Design review of a minibinder against a Fodinicola SigE family sigma factor

The starting design is a 66-residue minibinder with three helices, lying against a mostly helical face of a SigE family RNA polymerase sigma factor from Fodinicola. The target sequence may cover only one domain of that protein.

Target: MQDRPATARERLDEIFRATHPRLVMNMFALTGDTAEAEDVVQEAFVRAVANSRKVLEADSPEAWLRTVARNVALNRWRRKVRLRQLMRQNEPRPPVVPEMSPDRLVVYDAIRQLQPRYREVIALHYLADLSVEQIAQTIGASTGTVKSRLHRGRTALGQLLGSDRSSFVAMMSADGPVPAIGEI

Starting design: PGLSEAEEVEANAIIERIYNEGTSEDKKQVHKLAMVVIKNLDDEKKLEKALKDFMKFMKEFAEKNQ

Predicted structure:
């Protein structure tokens, strides 16, 4: 290594490498498909290169990458809705997922079953650790819309889990190796 | 350093087309070229060449698929 300090560009390379596993796991929670999550993250990195000036100026390059990946995932999801018959006949292949406890797999599976607009805000808030304001900026909606979707998403998730919503929150916040997701 | 604002707008549009309409090989190639950019962030001459190659591929994709 040379004697001079690392540039911001060199740190961006390190940030990309460190962020990749977490970003893939977060995108798996959002998309429900490991191969899709990997493709989403690859596209996000390509877009980061194309927008390197903006990424270097961002307060958090990781947050910037998460926002871009989320947009990519939602755009790809919209196209999949048009291919509904294919999705019905050919569900995604079993994912190559990090080791998870059985309880966490149940929660992730329930999140996948939500309507996309509810799954989106639930995953962004609970799995990607975004505030209501950050989610609003990410998806181009008002904070009121985000709050409404979070409320409806939590209600739907509770129905799917049979469930104790406090168990969902406790489960998602207790483990370190699952996506670094904060609380409400 | 990096693409001009006009080039960024163009690149983002083409990237969307590559991932919506491109082949598996198109996606592999654009990803490979992007990784070369990242690998050369500390060398101005290599960075400029990597960005030029990145843009060249994307423009060739856009022309090929009109």
């Amino acid at each position: 290594m040379q004697d001079r300090p690392a540039t911001a560009r060199e740190r961006l390379d390190e940030i990309f490498r460190a962020t990749h596993p977490r970003l893939v796991m977060n995108m798996f929670a959002l998309t429900g498909d490991t191969a899709e999550a990997e493709d989403v993250v690859q596209e996000a990195f390509v877009r980061a290169v194309a927008n390197s000036r903006k990424v270097l100026e961002a307060d958090s390059p990781e947050a910037w990458l998460r926002t871009v990946a989320r947009n990519v995932a939602l755009n790809r999801w919209r196209r999949k809705v048009r291919l509904r018959q294919l999705m019905r006949q050919n569900e995604p292949r079993p994912p190559v997922v990090p080791e998870m406890s059985p309880d966490r797999l149940v929660v992730y599976d329930a999140i996948r079953q939500l309507q996309p607009r509810y799954r989106e805000v639930i995953a962004l808030h609970y799995l990607a650790d975004l505030s209501v304001e950050q989610i609003a900026q990410t998806i181009g909606a008002s904070t009121g819309t985000v709050k409404s979707r979070l409320h409806r998403g939590r209600t739907a998730l509770g129905q799917l889990l049979g469930s104790d919503r406090s168990s969902f929150v406790a489960m998602m916040s207790a483990d370190g190796p699952v996506p670094a997701i904060g609380e409400i | 350093p990096g693409l001009s604002e006009a080039e960024e707008v163009e690149a983002n549009a083409i990237i969307e087309r590559i991932y919506n309409e491109g082949t598996s090989e198109d996606k592999k190639q654009v990803h490979k070229l992007a990784m070369v950019v990242i690998k050369n962030l500390d060398d101005e001459k290599k960075l400029e060449k990597a960005l030029k190659d990145f843009m060249k591929f994307m423009k060739e994709f856009a022309e090929k698929n009109q």

The binder's Ile15 and Tyr19 on helix 1, Val30, His31, Ala34 and Val37 on helix 2, and Phe54 on helix 3 gather around the target's Val46, Val49 and Ala50. Along helix 1, Glu8 pairs with target Arg53, Asn12 hydrogen-bonds to Arg47 and Asn51, and Asn20 hydrogen-bonds to Arg79. The binder's Ile38, Leu41 and Asp42 reach toward the target's N-terminal helix.

All structures and binding effects here are computed, and none is measured. Each round makes a mutation in the incumbent, the best design so far, and is judged against it.

If Tyr19→Arg is tested, it is expected to come out behind the incumbent. The tyrosine packs on target Glu43 and Val46, whereas the arginine gives up that packing and brings a positive charge close to target Arg47. Lost ring contact and charge repulsion probably both contribute. The binder's Glu8 also loses its salt bridge to Arg53.

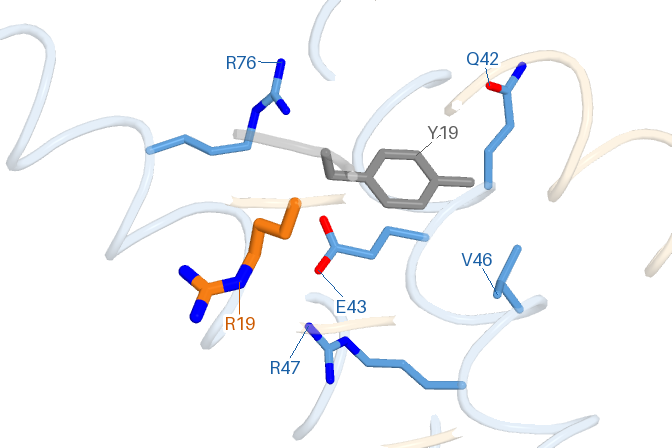
Tyr19→Arg near target Glu43, Val46 and Arg47, with the old side chain in gray, the new one in orange and target residues in blue. Throughout, dashed lines are the polar contacts of just the one model drawn; the text goes by what most predictions agree on, which may be fewer bonds.

In the Val30→Thr variant, the binder's predicted hold on the target is essentially unchanged. Threonine has nearly the shape of valine and packs on target Val46 just as valine does. This spot on helix 2 appears to tolerate a hydroxyl without gaining from it, and Val30 stays.

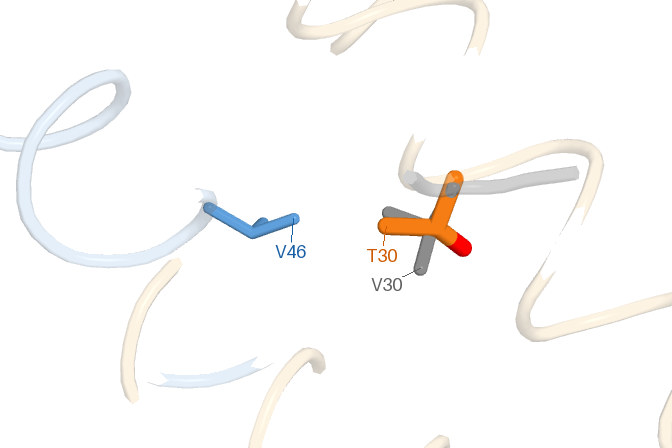
Val30→Thr beside target Val46.

The Ile15→Lys variant is predicted to be a far weaker binder than the incumbent. Isoleucine packs on target Val46 and Arg47, but with lysine there is no reliable pose from which to read contacts. A likely reason is that a charged, flexible chain replaces a nonpolar one in the middle of the interface, next to a positive target residue.

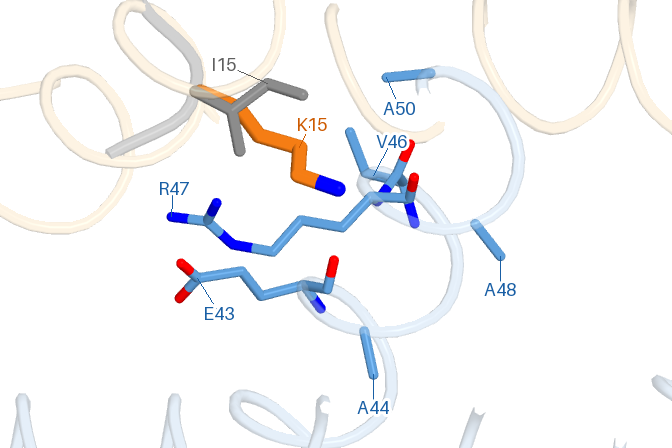
Ile15→Lys, with the variant laid onto the earlier design's pose, near target Glu43, Val46, Arg47 and Ala50.

With Leu3→Ile, modelled binding holds steady. Leucine, in the binder's N-terminal loop, packs on target Ala50 and hydrogen-bonds through its backbone to Arg53. Isoleucine only grazes Val49, Ala50 and Arg53, and the salt bridge from binder Glu8 to Arg53 disappears too. These edge contacts seem to matter little, and the leucine is kept.

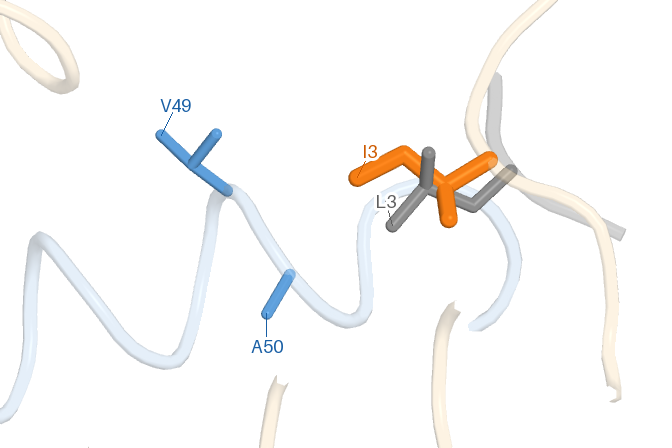
Leu3→Ile beside target Val49 and Ala50.

Asn20→Phe should, by prediction, come out ahead of the incumbent. The asparagine's hydrogen bond to target Arg79 gives way to a ring packed against the same residue. Arginine's long chain and flat, charged end make a good surface for an aromatic ring, which may explain the gain.

Other contacts shift as well. The binder's Tyr19 adds packing on Gln42 and a backbone hydrogen bond to Arg76, Lys27 forms a salt bridge with Asp39, and Phe54 loses touch with Val49. The benefit may therefore extend beyond the ring itself. This variant becomes the incumbent.

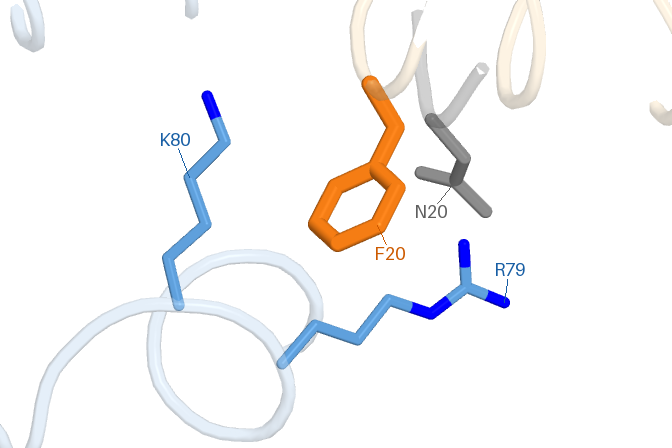
Asn20→Phe beside target Arg79 and Lys80.

In the Glu8→His variant, the computed hold on the target is far weaker. In the incumbent, this helix 1 glutamate makes salt bridges to target Arg53 and Lys54. Histidine instead hydrogen-bonds to the backbone of Ala50 and to Asn51, on which it also packs. New hydrogen bonds do not guarantee a better interface, and the contacts alone do not establish whether the lost charge or the added ring is responsible. Glu8 stays.

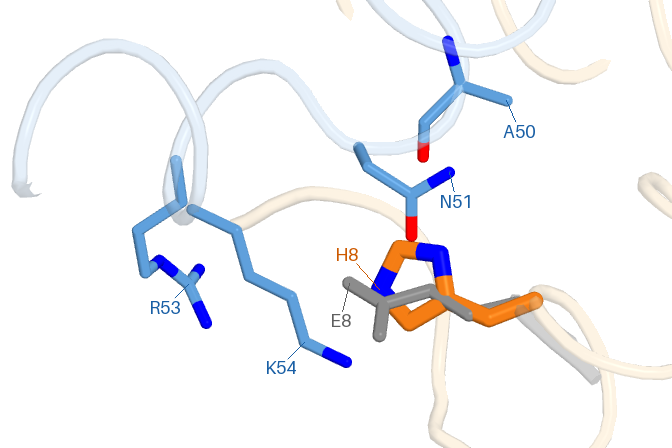
Glu8→His among target Ala50, Asn51, Arg53 and Lys54.

The Glu16→Asp variant is modelled as neither stronger nor weaker. Glutamate on helix 1 bridges target Arg47 and Arg79, while the shorter aspartate reaches only Arg47. Elsewhere, binder Val30 gains packing on Val46, and Met35 and Ile38 on Phe45, while Glu8 loses Lys54 and Tyr19 loses Gln42 and Arg76. These changes may offset one another, and the glutamate is retained.

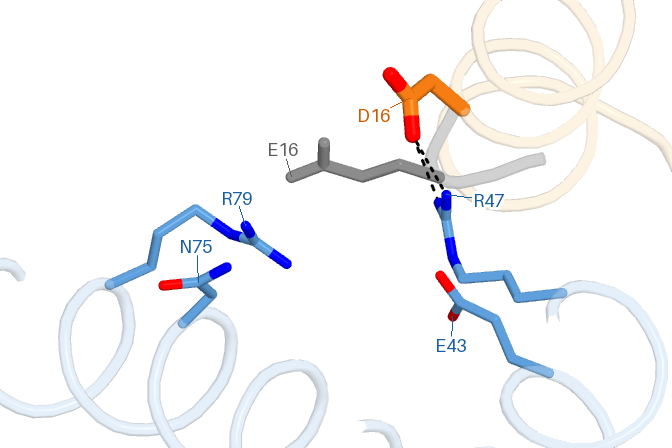
Glu16→Asp near target Glu43, Arg47, Asn75 and Arg79.

With Lys39→Gln, predicted binding stays about where it is. Both side chains, near the end of helix 2, only brush target Arg9. Removing a positive charge near an arginine might look useful, but the contact is probably too remote to count. Lys39 remains.

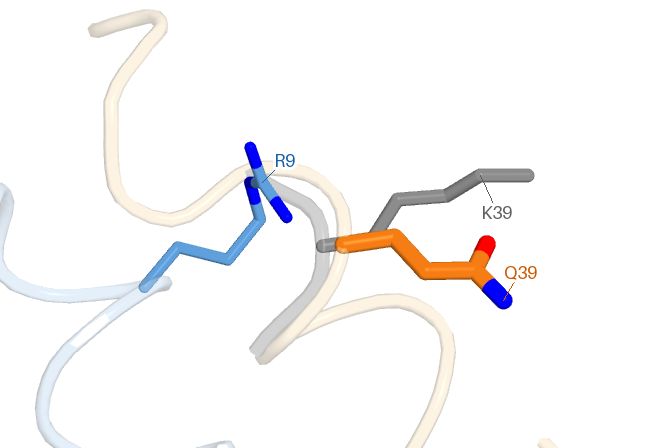
Lys39→Gln near target Arg9.

If Asn12→Asp is tested, it is expected to finish ahead of the incumbent. Both residues hydrogen-bond to target Asn51, so the direct contacts do not explain the improvement. One possibility is that a negative charge suits a surface bearing Arg47, Arg53 and Lys54, even without a salt bridge. Asp12 joins Phe20 in the incumbent.

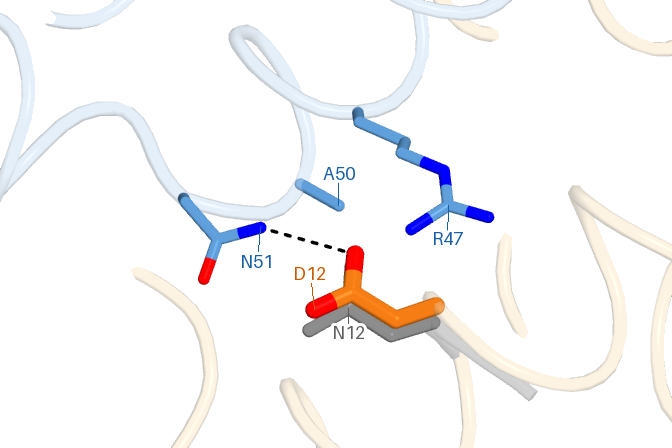
Asn12→Asp near target Arg47, Ala50 and Asn51.

When Glu8→His is made in this updated design, the modelled hold is weaker, though the drop is smaller than before. Glutamate here packs on target Asn51 besides pairing with Arg53 and Lys54. Histidine again forgoes the salt bridges, hydrogen-bonding to the Ala50 backbone and to Asn51 and packing on the latter. The same result on both backgrounds suggests that histidine suits this position poorly, and it is again set aside.

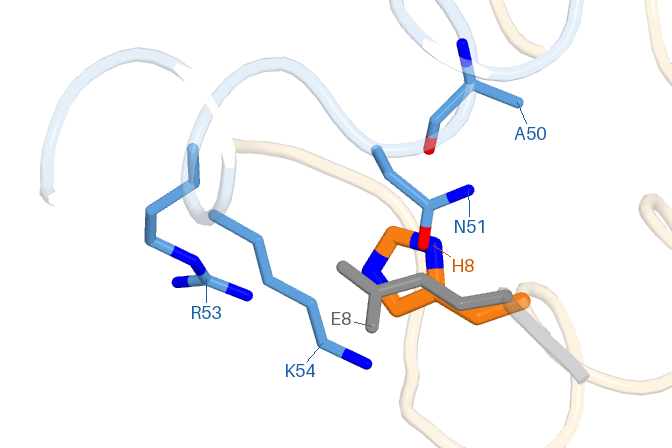
Glu8→His in the Asp12 design, with target Ala50, Asn51, Arg53 and Lys54.

The Lys39→Arg variant is computed to bind about as well as the incumbent. Arginine, like lysine, makes only glancing contact with target Arg9, and binder Ile15 loses its packing on Glu43 at no evident cost. With lysine, glutamine and arginine all alike, position 39 appears to have little part in binding. The incumbent stands.

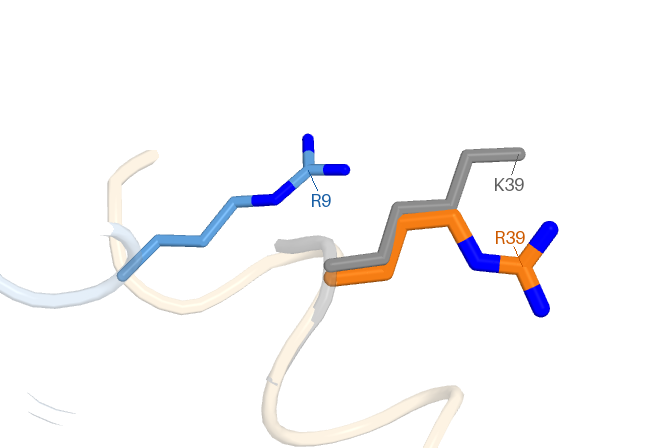
Lys39→Arg near target Arg9.

With Ile38→Lys, predicted binding rises. The isoleucine on helix 2 packs on target Phe16 and Val49. Lysine gives up Val49 but keeps Phe16, adds packing on Leu12 and forms a salt bridge with Asp13. Binder His31 also gains contact with Val46, and Asp42 with Ala8.

The site seems to use both parts of lysine, with the carbon chain lying on nonpolar residues and the charged tip meeting an acid. That would explain why the swap that is so costly at position 15, beside an arginine, helps here. Lys38 is carried forward.

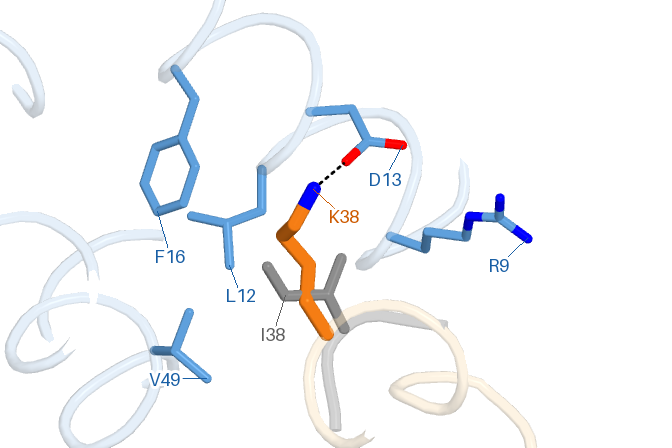
Ile38→Lys among target Arg9, Leu12, Asp13, Phe16 and Val49.

Glu8→Val should, by prediction, come out level with the incumbent. Valine loses the glutamate's salt bridges to target Arg53 and Lys54 and its packing on Asn51, and sits only lightly against Ala50 and Asn51. The salt bridges thus look dispensable in this design, perhaps because exposed charges are already well served by water. Their loss alone is an unlikely explanation for the histidine results, which may instead reflect how that ring sits against Ala50 and Asn51. Glu8 is kept.

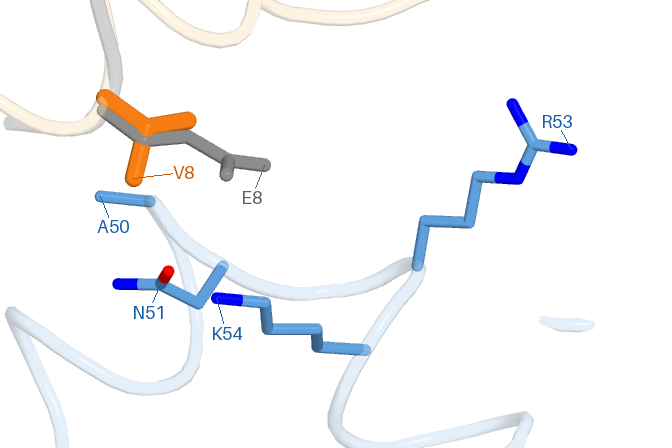
Glu8→Val near target Ala50, Asn51, Arg53 and Lys54.

In the Phe54→Gln variant, the predicted hold is far weaker. The phenylalanine reaches from helix 3 to pack on target Val46 and Ala50, and with glutamine the binder has no dependable placement. A polar amide is probably a poor cover for this nonpolar patch, and losing the ring may also loosen the binder's own helical bundle. Phe54 stays.

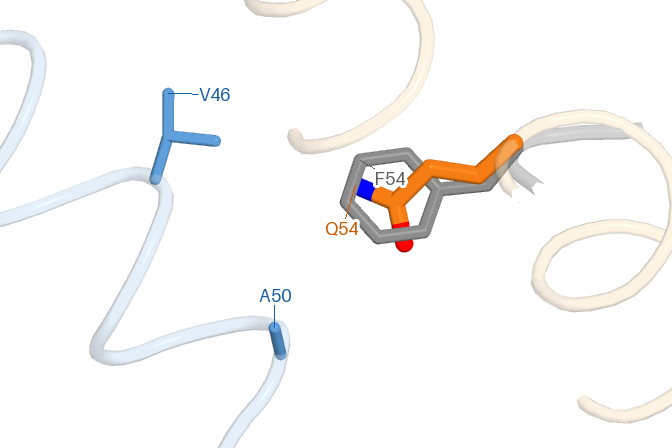
Phe54→Gln, with the variant laid onto the earlier design's pose, beside target Val46 and Ala50.

The Tyr19→Ile variant is modelled as a much weaker binder. Tyrosine spans target Gln42, Glu43 and Val46 and hydrogen-bonds through its backbone to Arg76, whereas isoleucine keeps only the packing on Glu43. Arginine and isoleucine both lose contact with Val46 and both fall behind, so neither length nor hydrophobicity alone seems enough. The position probably needs the broad, flat ring.

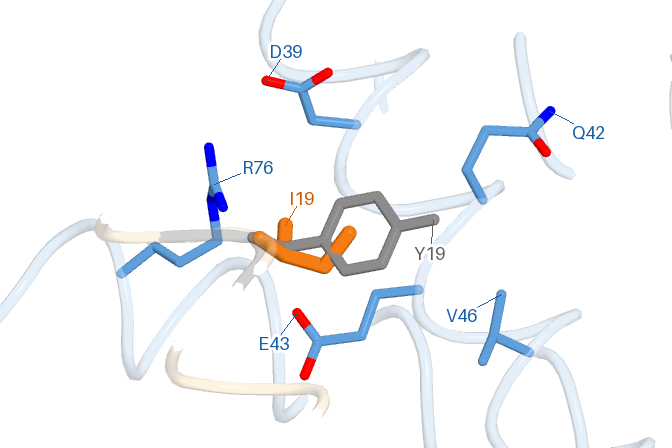
Tyr19→Ile near target Asp39, Gln42, Glu43, Val46 and Arg76.

The best design overall carries Asn12→Asp + Asn20→Phe + Ile38→Lys. It is predicted to bind far better than the starting design, and its interface is modelled with confidence.

Final design: PGLSEAEEVEADAIIERIYFEGTSEDKKQVHKLAMVVKKNLDDEKKLEKALKDFMKFMKEFAEKNQ

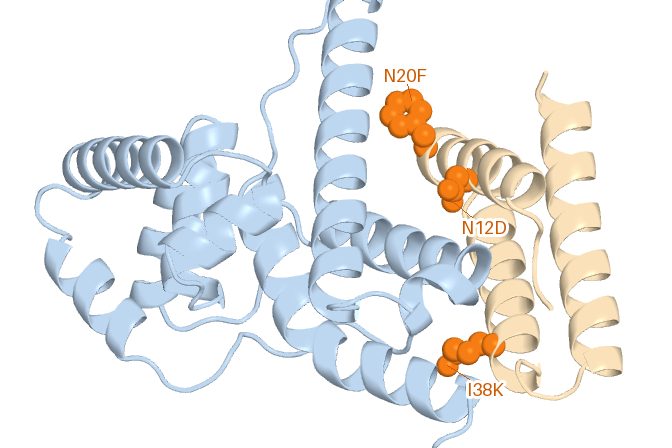
The whole final complex, with the target in pale blue, the binder in pale orange and the side chains that differ from the start as orange spheres.

For this target, the predictions favor a nonpolar center over Val46, Val49 and Ala50. The binder's Ile15, Tyr19 and Phe54 appear to carry it, with a branched hydrophobic side chain at 15 and aromatic rings at 19 and 54. His31, Ala34 and Val37 also cover this patch but are untested. Around the center, the predictions favor an aromatic ring at binder position 20 against target Arg76 and Arg79, an aspartate at 12 beside Asn51, and a lysine at 38 that lies along Leu12 and Phe16 to reach Asp13.

The modelled binding is indifferent to the substitutions tried at binder positions 3, 16, 30 and 39, and position 8 accepts glutamate or valine. The changes to avoid, on these predictions, are positive charge at 15 or 19 near target Arg47, loss of the ring at 19 or 54, and histidine at 8.